Client: These are the two chains, the target first and then the minibinder that serves as the first baseline.
Target, a bacterial VOC family protein: MIHSSTLKPQAVKFVLMASDMDRAVAFYRDVLGFDESFTTPHWSELRFGDAVLGLHGGGDGSRAQTGLSIQYGDVAQAYAAALVAGATPIQVPEQREGEPIILATLADTEGNVIMFTQYVG
Starting binder: MKKVLFILFAPKDNGKFVIVASNDENRIKRVIKELESQGYTVRIFTEEELLEYAKKKGLDEEEIKKALERAKKLVQ

Predicted starting complex, target first:
Amino acid sequence: MIHSSTLKPQAVKFVLMASDMDRAVAFYRDVLGFDESFTTPHWSELRFGDAVLGLHGGGDGSRAQTGLSIQYGDVAQAYAAALVAGATPIQVPEQREGEPIILATLADTEGNVIMFTQYVG
Amino acid sequence: MKKVLFILFAPKDNGKFVIVASNDENRIKRVIKELESQGYTVRIFTEEELLEYAKKKGLDEEEIKKALERAKKLVQ
């Protein structure tokens, strides 16, 4: 019998800041398409498949890099919808030469910098 | 006073389209500039105008109506 001593995580979560928790939850649930698990003033969770998004209360709205990347089938639609819903543009959707990915960057309603992608290969 | 709902419509080369809605004209104008920088031709309609346009141009009216309903939900 082979036994592993490697640590085994049970979950991985992205943690974002929220200055207005209800606004943040509504943005990710209603605009970006995550499923709300629960909401409290200090901590909320949303989910898409195994991906978990944690929203931490007490954000001050300052712009912060998060590393969150969300892939959509139509990034032009997703980017436009996010902006209309109050997100701030940083980089328009653009395909880099030789890459099968369109990338856009924006700040959500809370200042979290996130990336939208579309696979086009 | 009632606020006018502005519908932004931008057809794509693949027969699909971008549809978003807002009652904030300034926000719509900014999104128009973003889409134009991506190469889209963008039109603004009222709901009635978009549906009439889709019928006149032979576009997929059911698909547009579904997309319009989704966009209207986000205005709240």
């Amino acid at each position: 019998m082979i036994h592993s001593s490697t640590l085994k995580p049970q979950a991985v979560k992205f943690v974002l800041m929220a200055s207005d928790m209800d606004r943040a939850v509504a943005f990710y649930r209603d605009v970006l398409g995550f499923d709300e698990s629960f909401t409290t003033p200090h901590w909320s969770e949303l989910r898409f498949g195994d991906a978990v998004l944690g929203l931490h209360g007490g954000g001050d709205g300052s712009r912060a890099q998060t590393g969150l990347s969300i892939q959509y089938g139509d990034v032009a639609q997703a980017y436009a919808a996010a902006l209309v819903a109050g997100a701030t543009p940083i980089q328009v959707p653009e395909q880099r030469e030789g890459e099968p990915i369109i990338l856009a960057t924006l700040a959500d309603t809370e200042g979290n910098v996130i990336m939208f992608t579309q696979y086009v290969g | 006073m009632k606020k006018v709902l502005f519908i932004l419509f931008a057809p794509k080369d693949n027969g699909k389209f971008v549809i978003v809605a807002s009652n904030d004209e300034n926000r719509i104008k900014r999104v128009i500039k973003e889409l134009e920088s991506q190469g889209y031709t963008v039109r603004i309609f009222t709901e009635e105008e978009l549906l009439e346009y889709a019928k006149k141009k032979g576009l997929d009216e059911e698909e547009i109506k579904k997309a319009l309903e989704r966009a209207k939900k986000l205005v709240q």

Client: Where does the binder sit?

Consultant: On a mostly greasy patch of the target. Its centre is the helix carrying Ala76, Gln77, Tyr79, Ala80, Ala81, Leu83 and Val84. Beside it lie a loop with Gly86 and Ala87, then Pro89, Val92 and Pro93, with Asp30 and Val31 at another edge. The binder covers this patch with strand 2, helix 1 and the loop after it, and the end of helix 3. In the starting model, Val18, Val20 and Val31 pack against the target's helix, Arg27 hydrogen-bonds to the backbone of Val84, and Lys12 forms a salt bridge, a pairing of opposite charges, with Asp74. All of this, structures and outcomes alike, is computed by a prediction model; nobody has measured binding.

Client: The first candidate changes phenylalanine 9 to leucine, on strand 1. Is it an improvement over the baseline for binding the target?

Consultant: No, the prediction is a large step backward, so the baseline stands. Phe9 has no steady contact with the target, and the leucine version gets no reliable placement, so no lost contact explains the result. Leucine is smaller and not aromatic, so the harm may lie in the binder's own packing.

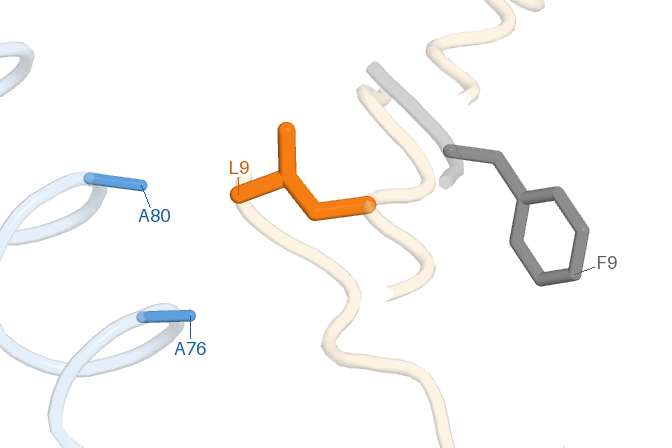
Phenylalanine 9 to leucine, laid onto the earlier pose: old side chain gray, new one orange, target residues Ala76 and Ala80 blue. These views use one predicted model apiece and draw its polar contacts as dashes; the text follows the consensus of the predictions, so the two can differ.

Client: Next, arginine 30 to isoleucine on helix 1, with alanine 67 to lysine on helix 3. Does this pair affect how the binder binds?

Consultant: It seems to: binding is predicted to improve, and both substitutions join the baseline. Neither original residue touches the target steadily. Ile30 now just reaches Pro89, and Lys67 forms a salt bridge with Asp74, as opposite charges can. Arg27 also moves its hydrogen bonds from the backbone of Val84 to that of Leu83 and Ala87, and packs on Gly86. The two changes came together, so the credit can't be divided.

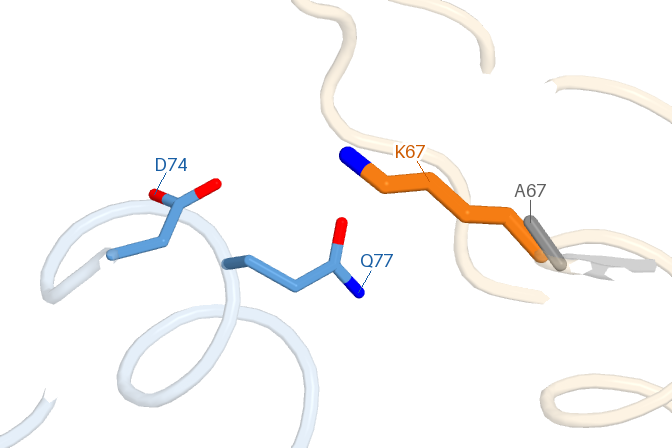
Alanine 67 to lysine, near target residues Asp74 and Gln77.

Client: Now four substitutions: phenylalanine 17 to arginine and valine 20 to phenylalanine on strand 2, glutamate 34 to glutamine on helix 1, and leucine 74 to asparagine on helix 3. Is the binder less effective?

Consultant: Yes, much less effective by the prediction, and the baseline is unchanged. In the baseline, Val20 packs on Ala80, Ala81 and Val84; Glu34 hydrogen-bonds to Tyr79 and packs on Tyr79, Leu83 and Pro89; Leu74 rests on Asp30; Phe17 only grazes Gln77. The new contacts can't be read with any trust. Phenylalanine is much bulkier than valine and may crowd the alanines, but no single change can be blamed.

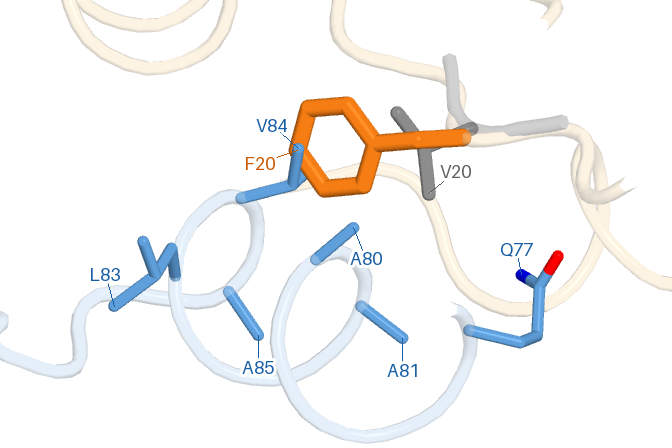
Valine 20 to phenylalanine, laid onto the earlier pose beside target residues Ala80, Ala81 and Val84.

Client: Two on strand 2: phenylalanine 17 to leucine and serine 22 to aspartate. Does binding get worse or better?

Consultant: Worse, most likely, and by a wide margin in the prediction. The baseline keeps Phe17 and Ser22. Both make only glancing contact, with Gln77 and Val84 respectively, and the variant has no dependable pose to compare. Contacts this slight don't explain so large a drop.

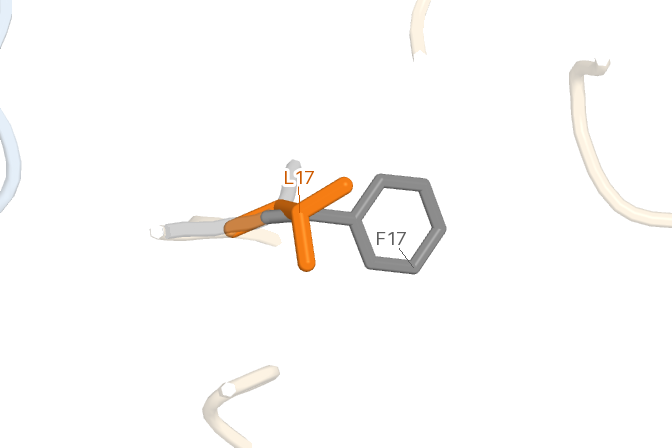
Phenylalanine 17 to leucine, laid onto the earlier pose, with no target residue close enough to be drawn.

Client: A single change on helix 1: arginine 27 to leucine. Is it an improvement over the baseline?

Consultant: No, it is predicted to be a large step backward, so Arg27 stays. Its side chain hydrogen-bonds to the backbone of Leu83 and Ala87 and packs on Gly86. Leucine's side chain can't hydrogen-bond, which probably matters here, though the model settles on no clear placement for the variant. With only one substitution, the loss belongs to this position.

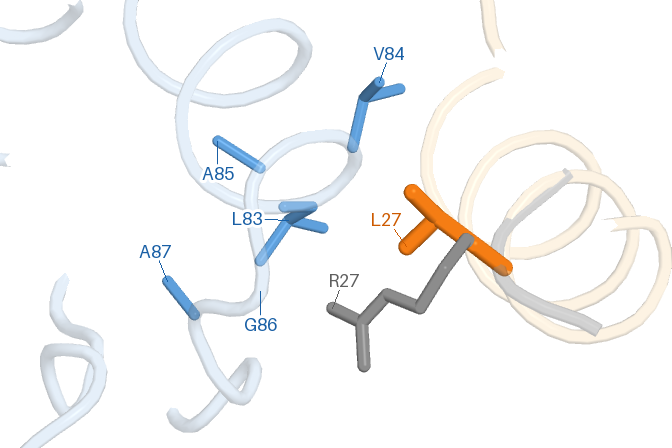
Arginine 27 to leucine, laid onto the earlier pose near target residues Leu83, Gly86 and Ala87.

Client: Glutamate 34 to aspartate on helix 1, plus leucine 74 to phenylalanine on helix 3. Does that affect binding?

Consultant: It seems to: binding is predicted to weaken, though less drastically than with the leucine at 27. The baseline stays put. Asp34 keeps its packing on Leu83 but loses the hydrogen bond to Tyr79 and the contacts with Tyr79 and Pro89. Aspartate has the same charge on a shorter side chain, so reach is the likely problem. Phe74 actually gains contact, touching Asp30, Val31 and Ala85, but the pair was not separated.

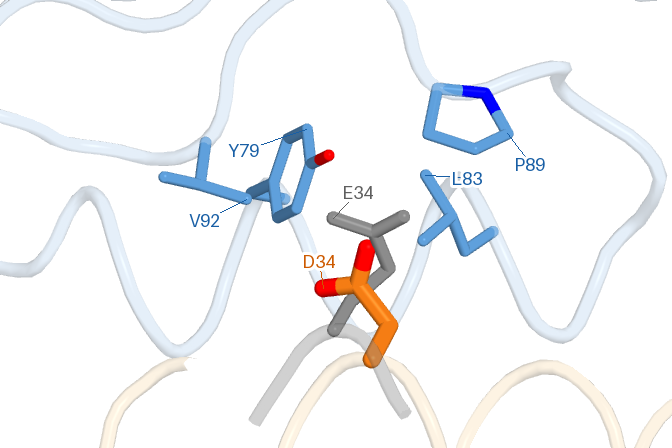
Glutamate 34 to aspartate, with target residues Tyr79, Leu83, Pro89 and Val92.

Client: Serine 37 to glutamate, alone, further along helix 1. Does it make the binder less effective?

Consultant: No, more effective, according to the prediction, and Glu37 enters the baseline. Ser37 only brushes the target's Val92, whereas Glu37 packs against it. The longer side chain probably covers that valine better.

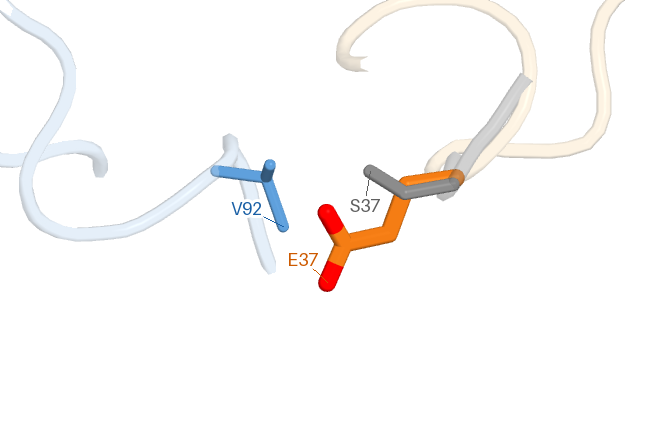
Serine 37 to glutamate, beside target residue Val92.

Client: Four again: arginine 27 to glutamine and leucine 35 to tyrosine on helix 1, tyrosine 40 to phenylalanine in the loop after it, and glutamine 76 to lysine at the chain's end. Worse or better?

Consultant: Worse, most likely; the predicted drop is large and the baseline holds. Gln27 hydrogen-bonds to the backbone of Val84 alone, instead of Leu83 and Ala87. Tyr35 gains a hydrogen bond to the backbone of Ala76 and packs on Tyr79 and Ala80, where Leu35 made only slight contact. Phe40 loses Tyr40's hold on Ala76, and residue 76 touches nothing either way. Val31, Glu34 and Glu37 each lose a contact too. Glutamine is shorter than arginine and uncharged, a plausible weakness, but the set can't be untangled.

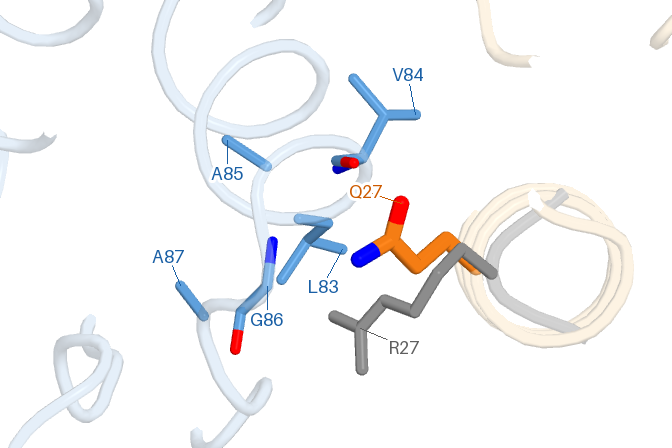
Arginine 27 to glutamine, near target residues Leu83, Val84, Gly86 and Ala87.

Client: Valine 31 to alanine with leucine 35 to valine, both on helix 1. An improvement over the baseline?

Consultant: No, a large step backward is predicted, and neither is kept. Val31 packs on Ala80, Leu83 and Val84, while Leu35 barely meets Ala80. Both replacements are smaller, so they probably offer less greasy surface to the target's helix. The variant's own contacts are too uncertain to confirm that.

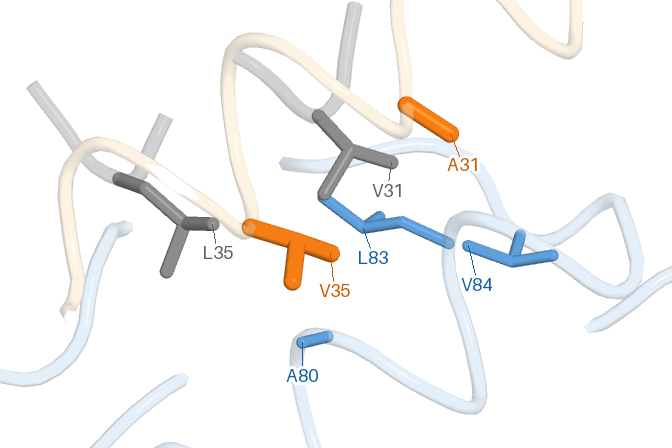
Valine 31 to alanine and leucine 35 to valine, facing target residues Ala80, Leu83 and Val84.

Client: Leucine 51 to arginine, on helix 2. Does it affect how the binder binds?

Consultant: It seems to: binding is predicted to weaken greatly, so Leu51 remains. This residue has no steady contact with the target, and the variant has no trustworthy pose. Swapping a greasy side chain for a charged one may disturb the binder's own fold, but the contacts can't show it.

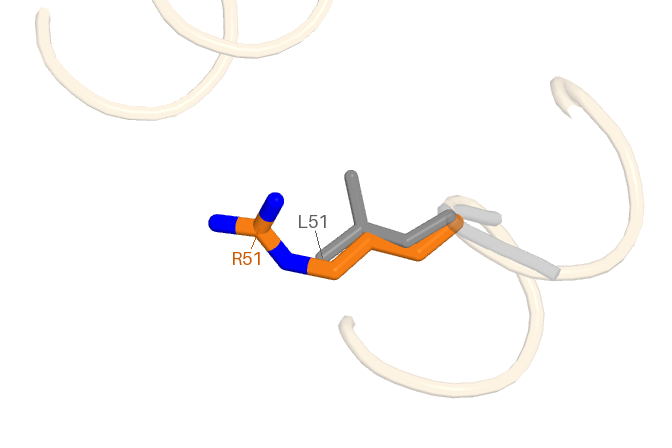
Leucine 51 to arginine, laid onto the earlier pose, with no target residue near enough to be drawn.

Client: Phenylalanine 17 to isoleucine and valine 20 to alanine on strand 2, glutamine 38 to methionine at the end of helix 1, and tyrosine 40 to phenylalanine in the loop. Is the binder less effective?

Consultant: No, more effective, as predicted, and all four join the baseline. Met38 packs on Ala76, Val92 and Pro93, where Gln38 reached only Pro93; a greasy side chain plausibly suits that spot better than a polar one. Phe40 keeps the contact with Ala76. Ile17 still only grazes Gln77, and Ala20 keeps Val84 but gives up Ala80 and Ala81. Elsewhere, Lys16 gains a salt bridge with Asp74, and Leu74 lets go of Asp30. No one change can claim the gain.

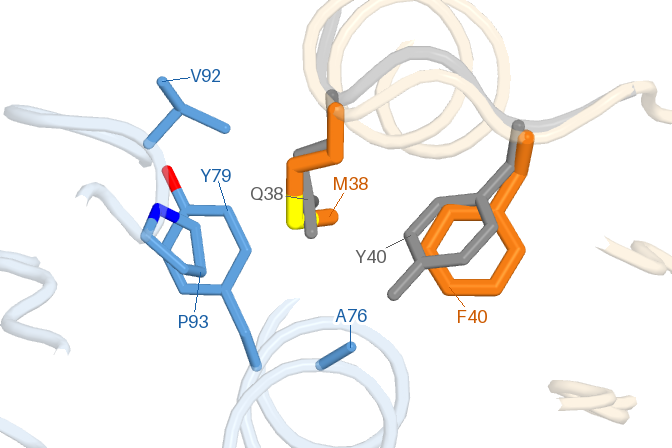
Glutamine 38 to methionine and tyrosine 40 to phenylalanine, with target residues Ala76, Tyr79, Val92 and Pro93.

Client: Four on strand 2: lysine 16 to tyrosine, isoleucine 17 to threonine, isoleucine 19 to asparagine and serine 22 to tyrosine. Worse or better?

Consultant: Worse, most likely, with a large predicted loss; none is kept. The baseline has Lys16 paired with Asp74, Ile19 hydrogen-bonding to Gln77 through its backbone, and light touches from Ile17 and Ser22. The model can't place the variant reliably, so the contacts don't say which change does the damage.

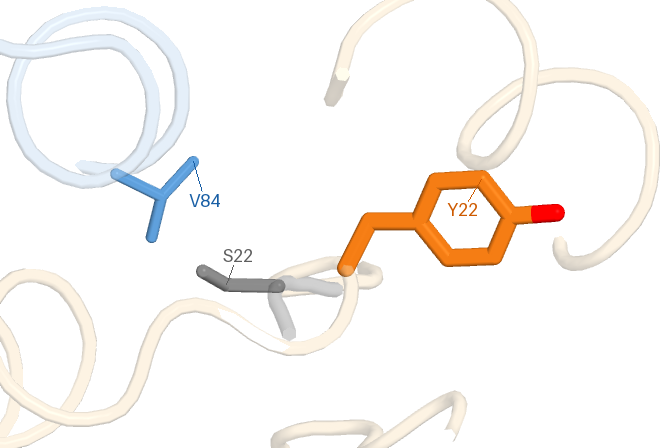
Serine 22 to tyrosine, laid onto the earlier pose near target residue Val84.

Client: Isoleucine 30 to tryptophan, alone, on helix 1. An improvement over the baseline?

Consultant: No, the prediction is a large step backward, and Ile30 stays. Trp30 still packs on Pro89 and adds Thr88, while Arg27 gains packing on Val84 and Lys16 loses its salt bridge with Asp74. That tally doesn't explain the size of the drop. Tryptophan's bulk may fit poorly here.

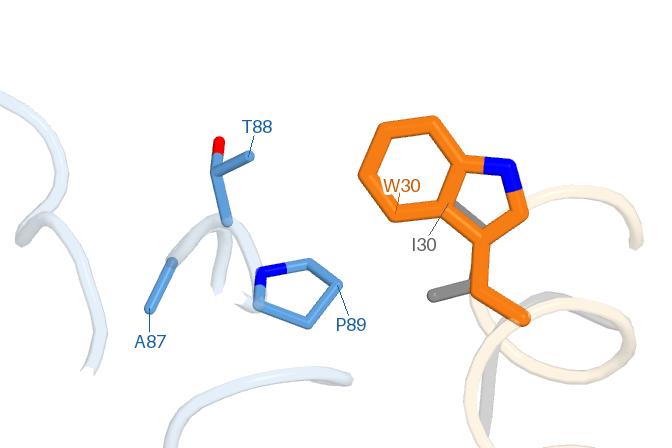
Isoleucine 30 to tryptophan, beside target residues Ala87, Thr88 and Pro89.

Client: Lysine 16 to leucine on strand 2 and valine 31 to threonine on helix 1. Does the pair affect binding?

Consultant: It seems to: binding is predicted to weaken greatly, and the baseline is unchanged. Leu16 can't make a salt bridge with Asp74, and Thr31 puts a more polar side chain against Ala80, Leu83 and Val84, which may suit that greasy surface less well. The variant lacks a dependable pose, and the two effects aren't separated.

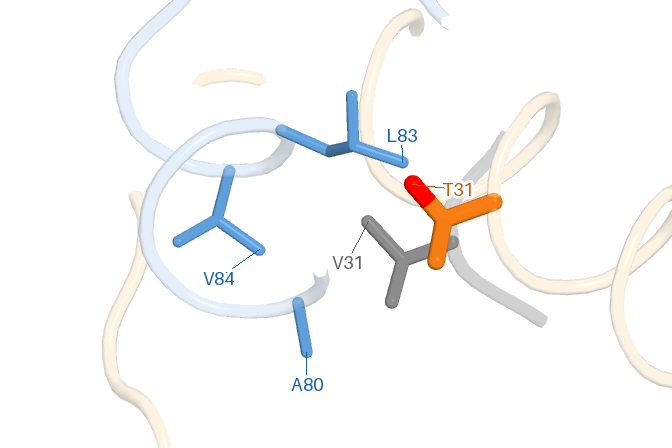
Valine 31 to threonine, laid onto the earlier pose against target residues Ala80, Leu83 and Val84.

Client: Isoleucine 19 to methionine and alanine 21 to proline, both on strand 2. Is the binder less effective?

Consultant: Yes, far less effective in the prediction, so neither is adopted. Ile19 bonds to Gln77 through its backbone, and Ala21 lightly touches Val84. Proline commonly disrupts strands, which may be why no clear pose emerges, but methionine's share is unknown.

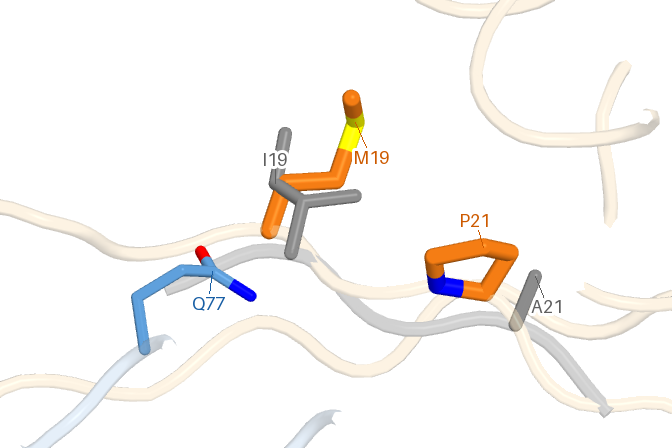
Isoleucine 19 to methionine and alanine 21 to proline, laid onto the earlier pose near target residue Gln77.

Client: Isoleucine 19 to glutamate and alanine 20 to threonine, same strand. Worse or better?

Consultant: Worse, most likely, and the predicted fall is large. The baseline keeps Ile19 and Ala20. The direct contacts survive: residue 19's backbone still bonds to Gln77, and residue 20 still packs on Val84. Around them, Val18 loses Ala76 and Val31 loses Ala80, while Phe9 picks up Ala80. A charged glutamate in place of a greasy isoleucine may be unwelcome, but threonine came with it.

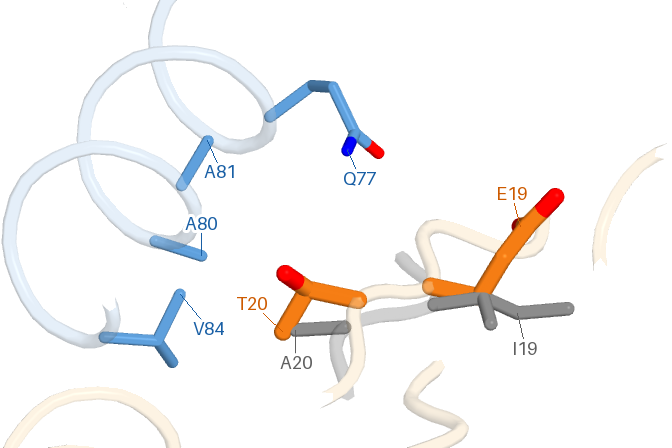
Isoleucine 19 to glutamate and alanine 20 to threonine, with target residues Gln77, Ala80, Ala81 and Val84.

Client: Glutamate 34 to leucine on helix 1 and leucine 74 to arginine on helix 3. An improvement over the baseline?

Consultant: No, a large step backward is predicted; both originals stay. Leu34 can't hydrogen-bond to Tyr79, and it packs on Pro89 and Val92 rather than Tyr79, Leu83 and Pro89. Arg74 leaves Val31 for Ala26. The whole binder shifts: Ile7 and Phe9 now touch the target's helix, while Val18 loses Ala76 and Gln77, and Lys16 loses Asp74. Which substitution causes the shift is unclear.

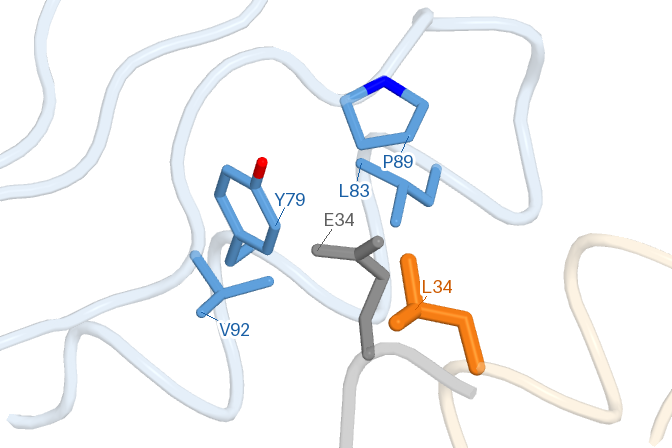
Glutamate 34 to leucine, with target residues Tyr79, Leu83, Pro89 and Val92.

Client: Isoleucine 19 to valine, alone. Does it affect how the binder binds?

Consultant: It doesn't appear to: predicted binding is about the same, so the baseline keeps isoleucine. The backbone hydrogen bond to Gln77 is there with either residue, and valine is a similar greasy side chain, only slightly smaller.

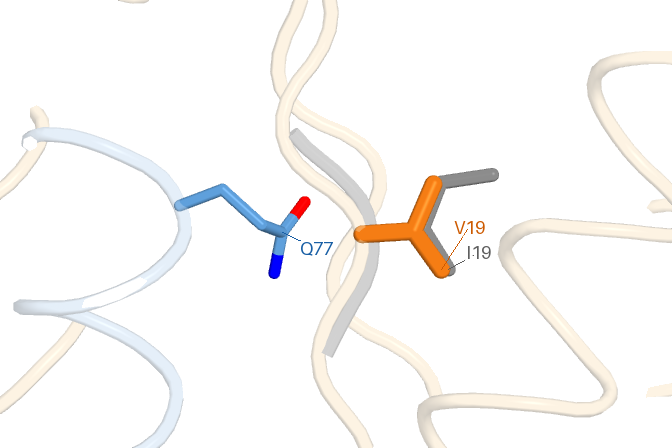
Isoleucine 19 to valine, near target residue Gln77.

Client: Leucine 5 to lysine, in a loop, and lysine 16 to serine on strand 2. Is the binder less effective?

Consultant: No, more effective, the prediction says, and both enter the baseline. The contacts don't explain it. Residue 5 touches nothing before or after, Ser16 gives up the salt bridge with Asp74, and Ala20 loses its packing on Val84.

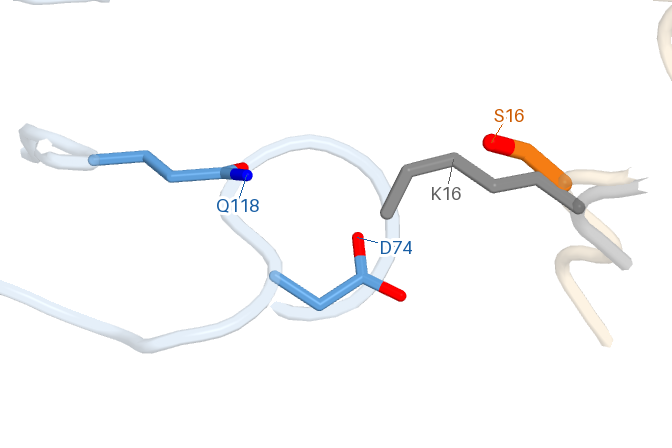
Lysine 16 to serine, near target residues Asp74 and Gln118.

Client: Which design is the best overall?

Consultant: This last baseline, predicted to be far better than the starting binder. It carries Lys5, Ser16, Ile17, Ala20, Ile30, Glu37, Met38, Phe40 and Lys67.
Final binder: MKKVKFILFAPKDNGSIVIAASNDENRIKIVIKELEEMGFTVRIFTEEELLEYAKKKGLDEEEIKKKLERAKKLVQ

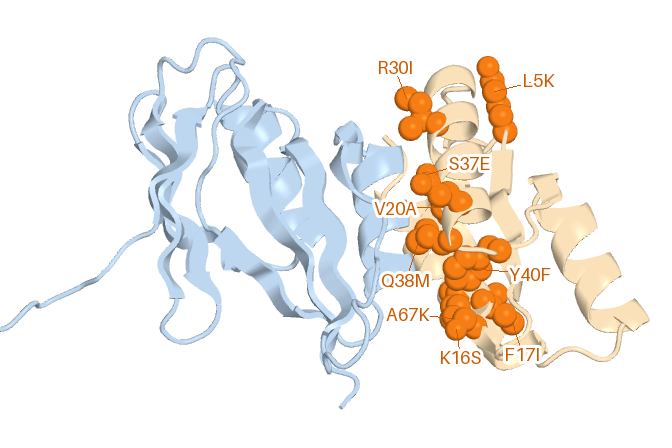
The whole final complex, target pale blue and binder pale orange, with side chains that differ from the start as orange spheres.

Client: So what does this target want from a binder?

Consultant: The predictions favor a greasy face with a few well-placed polar groups. Helix 1 carries most of it. Position 27 wants arginine, whose side chain bonds to the backbone of Leu83 and Ala87; leucine alone is costly there. Position 31 suits valine against Ala80, Leu83 and Val84, and 34 suits glutamate, which reaches Tyr79. Their replacements all fared worse, though always alongside other changes. Position 30 favors isoleucine over bulky tryptophan, and 37 favors glutamate over serine, both shown by single substitutions.

At the far end, methionine 38 covers Tyr79, Val92 and Pro93, and an aromatic at 40 meets Ala76; the support for methionine comes from a group of changes. On strand 2, Val18 packs on Ala76 and Gln77, and position 19 accepts isoleucine or valine while its backbone holds Gln77.

As for what to avoid, the predictions speak against leucine at 9 and arginine at 51, even though neither original residue holds the target steadily. More tentatively, they speak against proline at 21, and against polar or charged residues at 19. A salt bridge to Asp74 seems optional, since the best design gave up the one from Lys16.